A methionine sits at the center of this binding site, on a helix flanked by loops, with leucines and a glutamate close by. The target is a CBS domain-containing protein from Archangiaceae, and the binder is a helical minibinder of 71 residues. All structures and outcomes here are computed predictions, not measurements, and real binding may differ.

Target sequence: MTPDAVSAHPEMTLMAAAEMMRLLNVDTLPVVEDERVVGLVTDRGIVVRGLALGFDPRTTPIVRVMARHVPGCEPHEDAREVAERMRQLRVRRLIVMDAQERLLGSVSLGELQQGPRTAPPEDEEIFVHPRP

Starting binder sequence: MSKAEMLEMLAEIKKYAHIPSLRSYYKVMKILIRQHDATTDPARHADLARKGLRNFEVFLEEKELVEAKAQ

Computed backbone of the complex, before any changes:
């Protein structure tokens, strides 16, 4: 699980959300209000539901274009079940929430597809990201 | 831009992190500084510094919108 839990606020403008996506190199941001995940804003949503409808990106809040259904998982869900759900949703990254819908982080399909080679008794070692 | 300048920007954003619509800029700057600390590559440092400056610029624009609504 990647613990970088950056989120947007519903009143954030379309332009600000797009810049945040660019700076973080992500195509999606969870939308959080009152510490709960309330939606999901995507670069496609900004284009299709925002710009295409003539909304001004400098003043239009993302709440106008966000999706209210937010697919996610809990931190200790079975990795195979999560990976299968991600494949069915055709997403490469899924947000991780607790039972109170608080944003905890995200997980990628690559992180889940690293299957165990053995069942280590004391697993102090974590896999380090290969560097290019 | 130096890490010291990124930390100055972080401190400025922190003054407004209690405002929910501005809070994420603080988190983004913390991430960029962490990434800056995690590498010694000068090209990576320069890229992260540019991103830090841009995050601060967007924060200032959004802060102005928030302050205008409060008047």
């Amino acid at each position: 699980m990647t613990p970088d839990a950056v989120s947007a606020h519903p009143e954030m403008t379309l332009m600000a959300a797009a810049e945040m996506m660019r700076l973080l190199n992500v195509d999606t941001l969870p939308v959080v209000e009152d510490e709960r995940v309330v939606g999901l804003v995507t670069d496609r949503g900004i284009v299709v539901r925002g710009l295409a409808l003539g909304f001004d990106p400098r003043t239009t809040p993302i709440v106008r274009v966000m999706a209210r259904h937010v697919p996610g998982c809990e931190p200790h869900e079975d990795a195979r079940e999560v990976a299968e759900r991600m494949r069915q949703l055709r997403v490469r990254r899924l947000i991780v929430m607790d039972a109170q819908e608080r944003l905890l982080g995200s997980v990628s399909l690559g992180e889940l597809q690293q299957g165990p080679r053995t069942a280590p008794p004391e697993d102090e070692e974590i896999f380090v990201h290969p560097r290019p | 831009m130096s890490k010291a300048e990124m930390l100055e920007m972080l401190a400025e954003i922190k003054k407004y992190a209690h405002i929910p619509s501005l809070r994420s800029y603080y988190k983004v700057m913390k991430i960029l500084i962490r990434q800056h600390d995690a590498t010694t590559d000068p090209a990576r440092h320069a890229d992260l510094a540019r991103k830090g400056l841009r995050n601060f610029e967007v924060f200032l624009e959004e802060k102005e919108l928030v302050e205008a609504k409060a008047q």

Each variant is compared with the parent sequence, meaning the best design up to that point.

Problem: Binder Ile31, on helix 2, grazes target Asp4 and Val6. Binder Glu62, on helix 3, hydrogen-bonds to target Thr13 and rests against Ala16. Tell me whether the Ile31Val and Glu62Lys variant gains or loses predicted affinity.

Solution: It loses a great deal of predicted affinity, and the binder cannot be placed reliably. Losing the glutamate's hydrogen bond is a plausible cause, but the two substitutions cannot be judged separately.

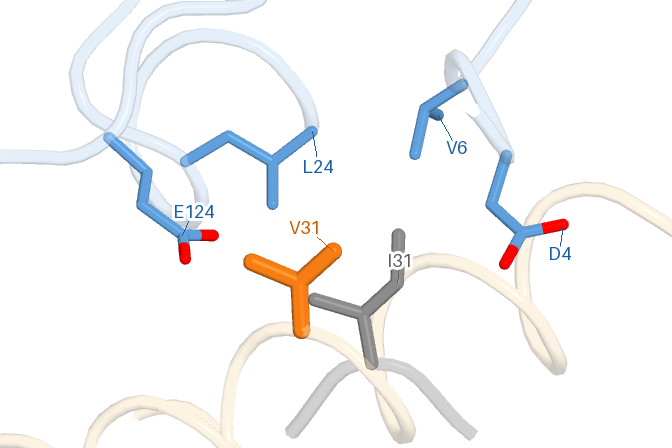
Ile31Val, with the old side chain in gray, the new one in orange, and target Asp4, Val6, Leu24 and Glu124 in blue. Throughout, dashed lines are the polar contacts of just the one model drawn; the text counts only contacts that most of the models share.

Problem: Binder Ser24, on helix 2, hydrogen-bonds to the backbone of target Ser7 and lies against Met20. Is predicted binding gained or reduced with Ser24Leu?

Solution: Greatly reduced, in the prediction, with no dependable pose. Leucine has no hydroxyl, and in this sequence the lost hydrogen bond may go uncompensated.

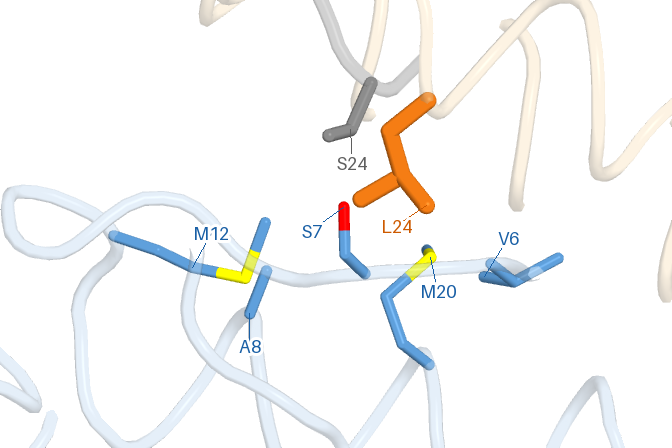
Ser24Leu beside target Val6, Ser7, Ala8, Met12 and Met20.

Problem: Binder Leu65, on helix 3, brushes target Thr13 and Arg58. Could you estimate whether Leu65Phe strengthens, weakens or preserves binding?

Solution: Weakens, by this computed estimate. The phenylalanine only skims target Glu11, so its larger, rigid ring seems to find little surface to cover.

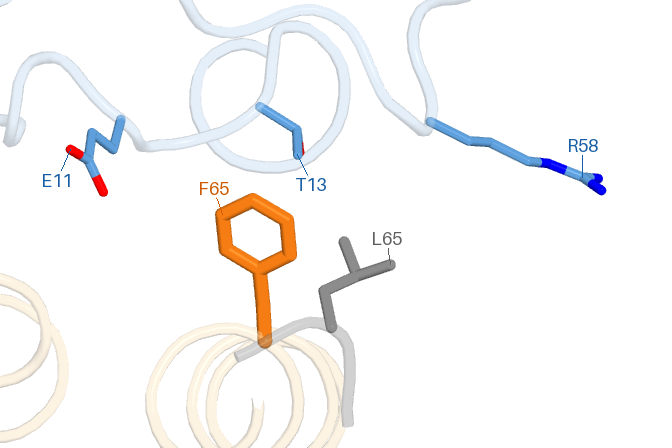
Leu65Phe with target Glu11, Thr13 and Arg58.

Problem: Binder Val58, on helix 3, sits against target Ala16 and Glu19. Can the Val58Leu variant out-bind the parent sequence in the prediction?

Solution: No, it is predicted to roughly tie, and the parent stays. Leucine keeps the contact with target Glu19 but not Ala16, and binder Glu62 loses its hold on Thr13 and Ala16. These losses do not explain the tie.

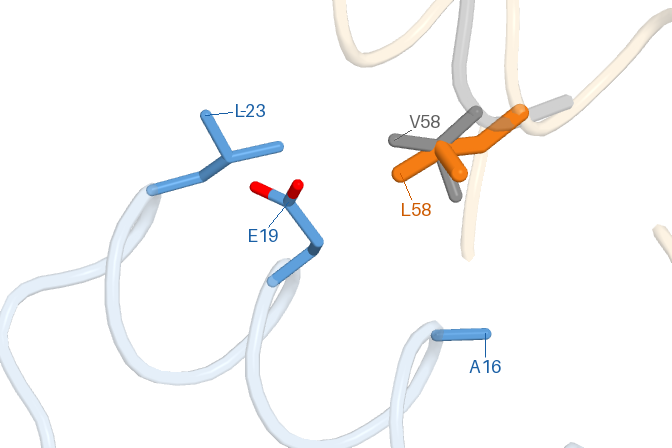
Val58Leu near target Ala16, Glu19 and Leu23.

Problem: On helix 2, binder Pro20 lightly touches target His9, while binder Ser24 meets the target's Ser7 backbone and Met20. Tell me whether the Pro20Asp and Ser24Leu variant gains or loses predicted affinity.

Solution: It loses heavily in predicted affinity, and its placement is uncertain. Ser24Leu alone already does great harm in this parent, so little can be inferred about the aspartate.

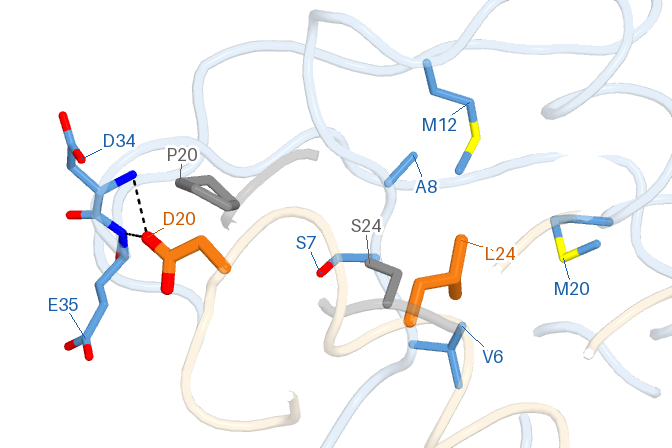
Pro20Asp and Ser24Leu with target residues including Ser7, Met20, Asp34 and Glu35.

Problem: Binder Tyr25, on helix 2, leans on target Met20. Is predicted binding gained or reduced with Tyr25Ile?

Solution: Gained, as modelled, and Tyr25Ile enters the parent sequence. The isoleucine only grazes target Met12, but neighboring binder Ser24 now packs against that methionine. Removing the bulky ring may let helix 2 settle more comfortably on the target.

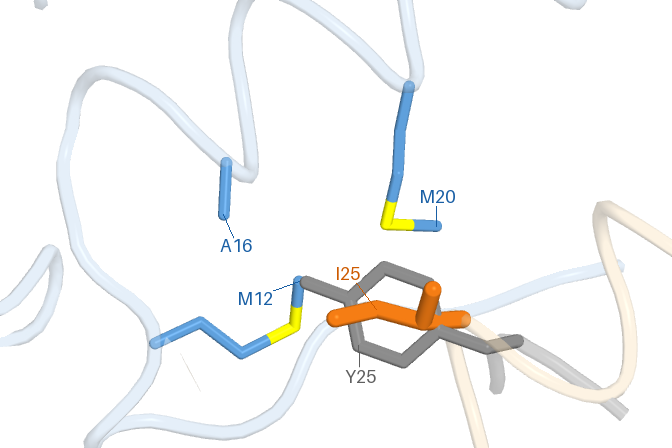
Tyr25Ile beside target Met12, Ala16 and Met20.

Problem: In this parent, binder Pro20 rests against target His9. What is your best estimate: does Pro20Gln strengthen, weaken or preserve binding?

Solution: Weakens it sharply, by this prediction, leaving no trustworthy pose. Proline restrains the backbone and offers the histidine a compact nonpolar ring, and a flexible glutamine probably replaces neither feature.

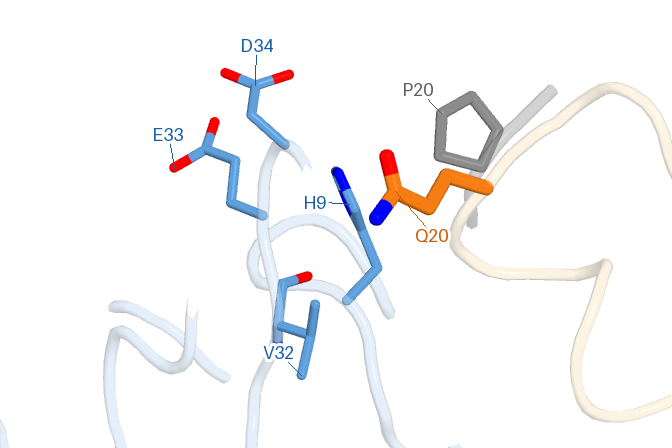
Pro20Gln laid onto the parent's pose, with target His9, Val32, Glu33 and Asp34.

Problem: Binder Glu62 now hydrogen-bonds to both the backbone and side chain of target Thr13, and packs against Thr13 and Ala16. Can the Glu62Leu variant be expected to out-bind the parent sequence?

Solution: No, it is predicted to fall far short, without a settled binding position. Leucine can pack but its side chain cannot accept hydrogen bonds, which suggests that the polar link is what matters here.

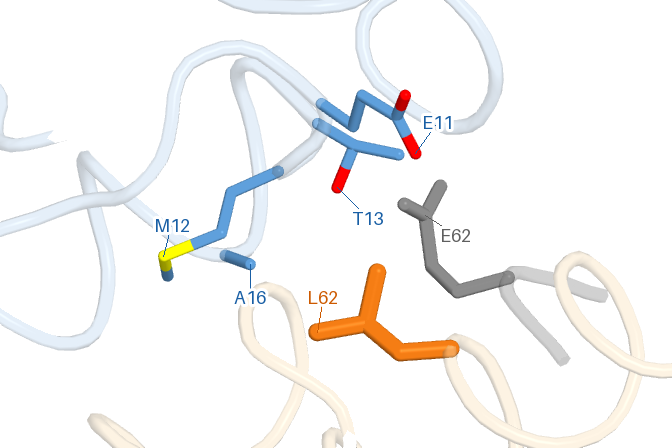
Glu62Leu with target Glu11, Met12, Thr13 and Ala16.

Problem: Binder Lys51, on helix 3, lies against target Leu23. Tell me whether the Lys51Val variant gains or loses predicted affinity.

Solution: It loses much of its predicted affinity, and no reliable complex emerges. Lysine's long hydrocarbon stem can cover a leucine, whereas valine may be too short to reach and is also less suited to a helix.

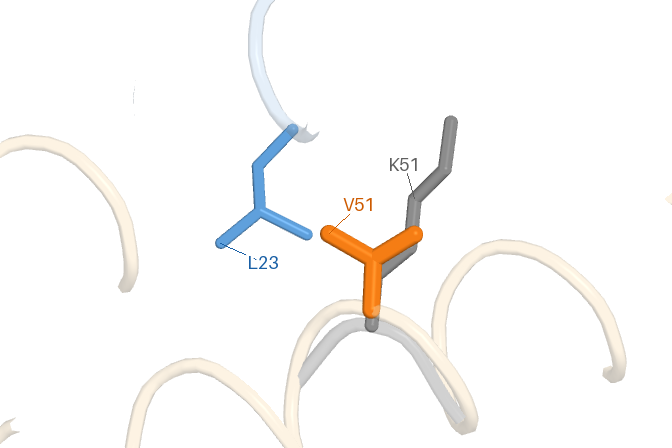
Lys51Val laid onto the parent's pose, beside target Leu23.

Problem: Binder Glu62 holds target Thr13 through hydrogen bonds and touches Ala16. Is predicted binding gained or reduced with Glu62Arg?

Solution: Severely reduced, as computed, and the pose is unresolved. Arginine is long and polar, but its side chain donates hydrogen bonds. Together with the leucine and lysine variants, this points to a need for an acceptor facing target Thr13.

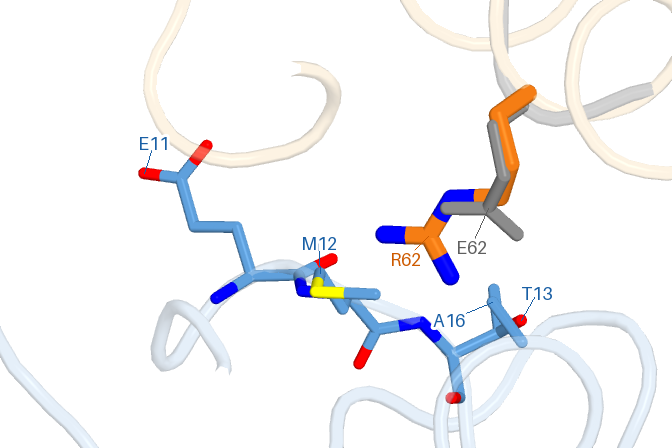
Glu62Arg laid onto the parent's pose, with target Glu11, Met12, Thr13 and Ala16.

Problem: Binder Glu61, on helix 3, makes only glancing contact with target Met15 and Arg58. Could you estimate whether Glu61His strengthens, weakens or preserves binding?

Solution: Strengthens, by this computed estimate, and Glu61His joins Tyr25Ile in the parent sequence. The histidine packs against both target residues and hydrogen-bonds to the arginine's backbone and side chain. A flat ring with polar nitrogens seems to suit this mixed surface better than an opposite charge that scarcely engages it.

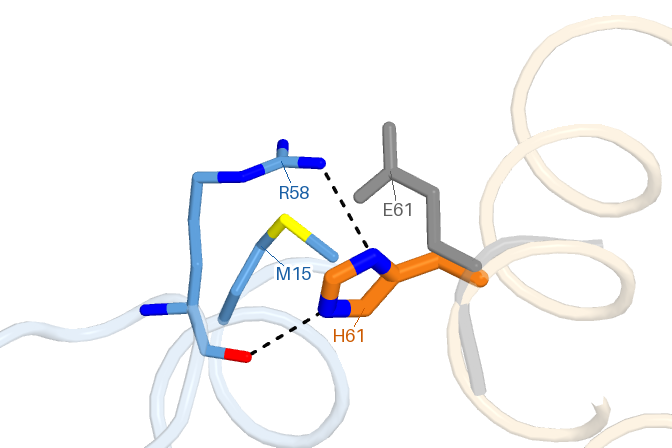
Glu61His beside target Met15 and Arg58.

Problem: In the updated parent, binder Ser24 still bonds to the backbone of target Ser7 and touches Met20. Can the Ser24Leu variant out-bind this parent sequence in the prediction?

Solution: No, its predicted binding falls far short, and it cannot be positioned with confidence. Binder Ile25 and His61 are apparently not enough to offset the loss of the serine.

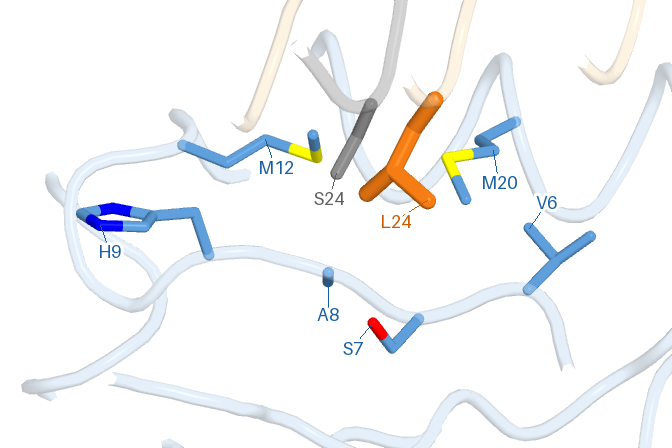
Ser24Leu with target Val6, Ser7, Ala8, His9, Met12 and Met20.

Problem: Binder Val28, on helix 2, nestles against target Met20, Leu23 and Leu24. Tell me whether the Val28Tyr variant gains or loses predicted affinity.

Solution: It loses predicted affinity by a wide margin. Tyrosine keeps both leucine contacts and hydrogen-bonds to the backbone of target Leu23, but leaves Met20. Binder Ile31 and Asn55 also lose their packing against target Leu24 and Leu23, respectively. The large ring probably wedges the surfaces apart, costing more than a hydrogen bond returns.

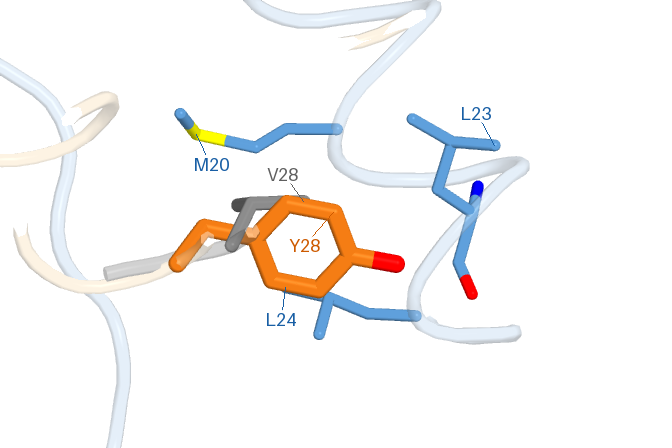
Val28Tyr against target Met20, Leu23 and Leu24.

Problem: Binder Met1, in the loop that begins the chain, has no lasting contact with the target. Is predicted binding gained or reduced with Met1Pro?

Solution: Neither; predicted binding is about unchanged, and the substitution is not kept. Proline makes no steady contact either, as one might expect this far from the interface.

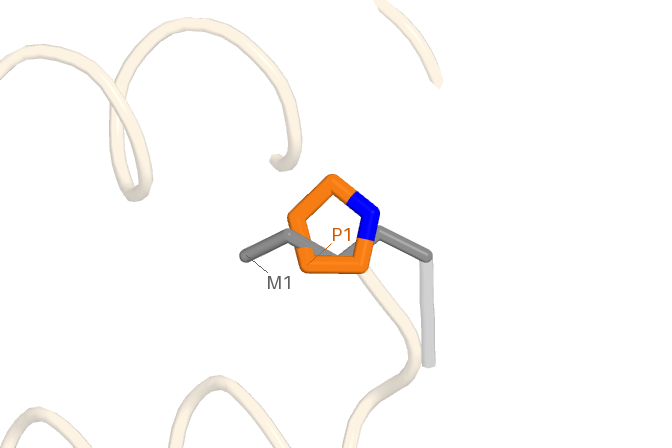
Met1Pro, with the old binder laid onto the new pose and no target residue near enough to draw.

Problem: On helix 3, binder Arg54 lies near the like charge of target Arg22, and binder Asn55 rests on target Leu23. What is your best estimate: do Arg54Trp and Asn55Lys together strengthen, weaken or preserve binding?

Solution: They weaken it greatly, by this prediction, and no credible pose results. Tryptophan removes one positive charge but adds bulk, while lysine brings another charge next to a nonpolar leucine. Either or both could be responsible.

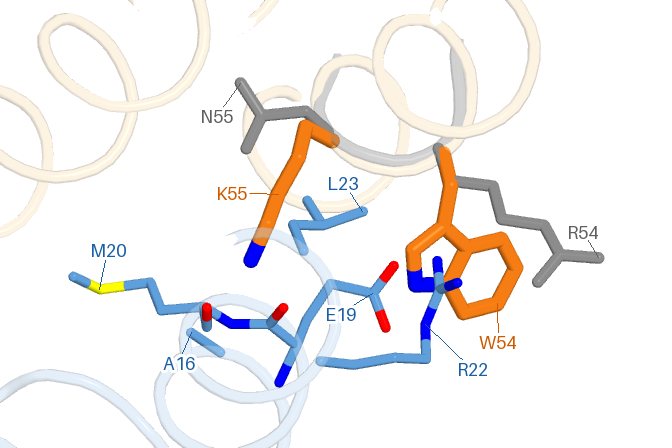
Arg54Trp and Asn55Lys laid onto the parent's pose, with target Ala16, Glu19, Met20, Arg22 and Leu23.

Problem: Binder Glu5, on helix 1, has no consistent partner on the target. Can the Glu5Gln variant be expected to out-bind the parent sequence?

Solution: No, it is predicted to come about level, so the glutamate stays. Glutamine also remains clear of the target, suggesting that this charge matters little.

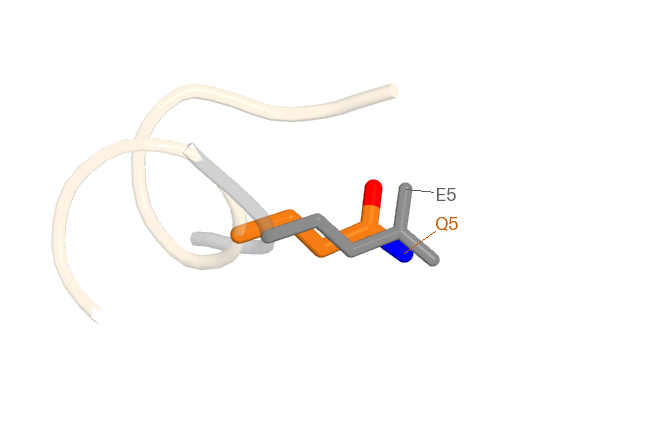
Glu5Gln, with no target residue close enough to show.

Problem: On helix 2, binder Ser24 bonds to the target's Ser7 backbone and touches Met20, while binder Met29 has no steady target contact. Tell me whether the Ser24Leu and Met29Gln variant gains or loses predicted affinity.

Solution: It gains predicted affinity, and both substitutions enter the parent sequence. The new leucine packs among target Val6, Ala8, Met12, Met20 and Leu29. Binder Ile25 gains packing against target Met12 and Met20, though binder Ile31 loses its packing against target Leu24. Burying the leucine plausibly repays the lost hydrogen bond here. Yet Ser24Leu alone fares far worse in the same parent, so the gain depends on Met29Gln, which is not tested by itself. The glutamine has no steady target contact, and the contacts do not explain this dependence.

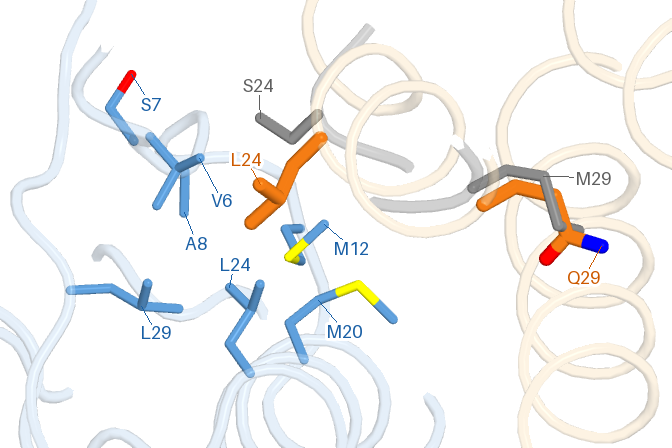
Ser24Leu and Met29Gln with target Val6, Ser7, Ala8, Met12, Met20, Leu24 and Leu29.

Problem: Binder Asn55 touches target Leu23, and binder Val58 sits against target Ala16 and Glu19. Is predicted binding gained or reduced with Asn55Val and Val58Glu?

Solution: Reduced, as modelled. The new valine only brushes target Leu23. The glutamate packs against target Met15 and Ala16 and hydrogen-bonds to the Ala16 backbone, but binder His61 loses its packing against Met15. The lost packing may outweigh the new contacts, although neither substitution can be blamed alone.

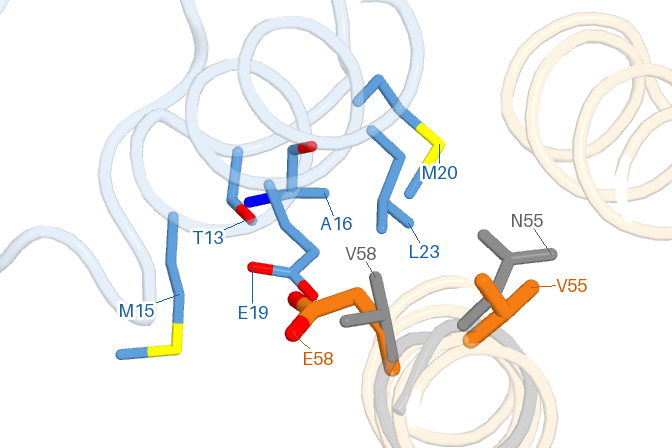
Asn55Val and Val58Glu with target Thr13, Met15, Ala16, Glu19, Met20 and Leu23.

The best design overall carries Ser24Leu, Tyr25Ile, Met29Gln and Glu61His. It is predicted to bind far better than the start, with a confidently modelled interface.

Final binder sequence: MSKAEMLEMLAEIKKYAHIPSLRLIYKVQKILIRQHDATTDPARHADLARKGLRNFEVFLHEKELVEAKAQ

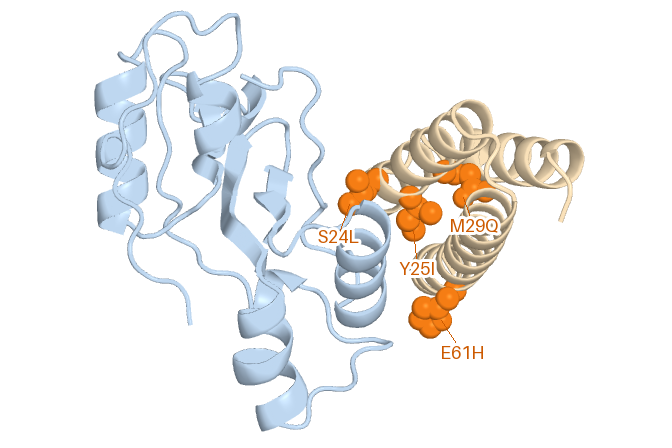
The whole final complex, with the target in pale blue, the binder in pale orange and side chains that differ from the start as orange spheres.

Against this target, the predictions favor aliphatic side chains on helix 2 covering the nonpolar patch around target Met20. Binder Leu24, Ile25 and Val28 do this job, with the leucine favored only alongside binder Gln29. Binder Pro20 and Ser21 cover target His9 nearby.

On helix 3, the predictions favor a hydrogen-bond acceptor, binder Glu62, facing target Thr13, and a polar ring, binder His61, against target Met15 and Arg58. In the best design, binder Lys51 and Asn55 cover target Leu23, binder Arg54 forms a salt bridge with target Glu19, and binder Val58 meets target Ala16 and Glu19, at a position where leucine does about as well.

The predictions argue against large aromatic rings at binder positions 25, 28 and 65, a nonpolar or positive side chain at 62, glutamine in place of the rigid proline at 20, and a short, branched valine at 51. They also caution against trading established packing for a new hydrogen bond.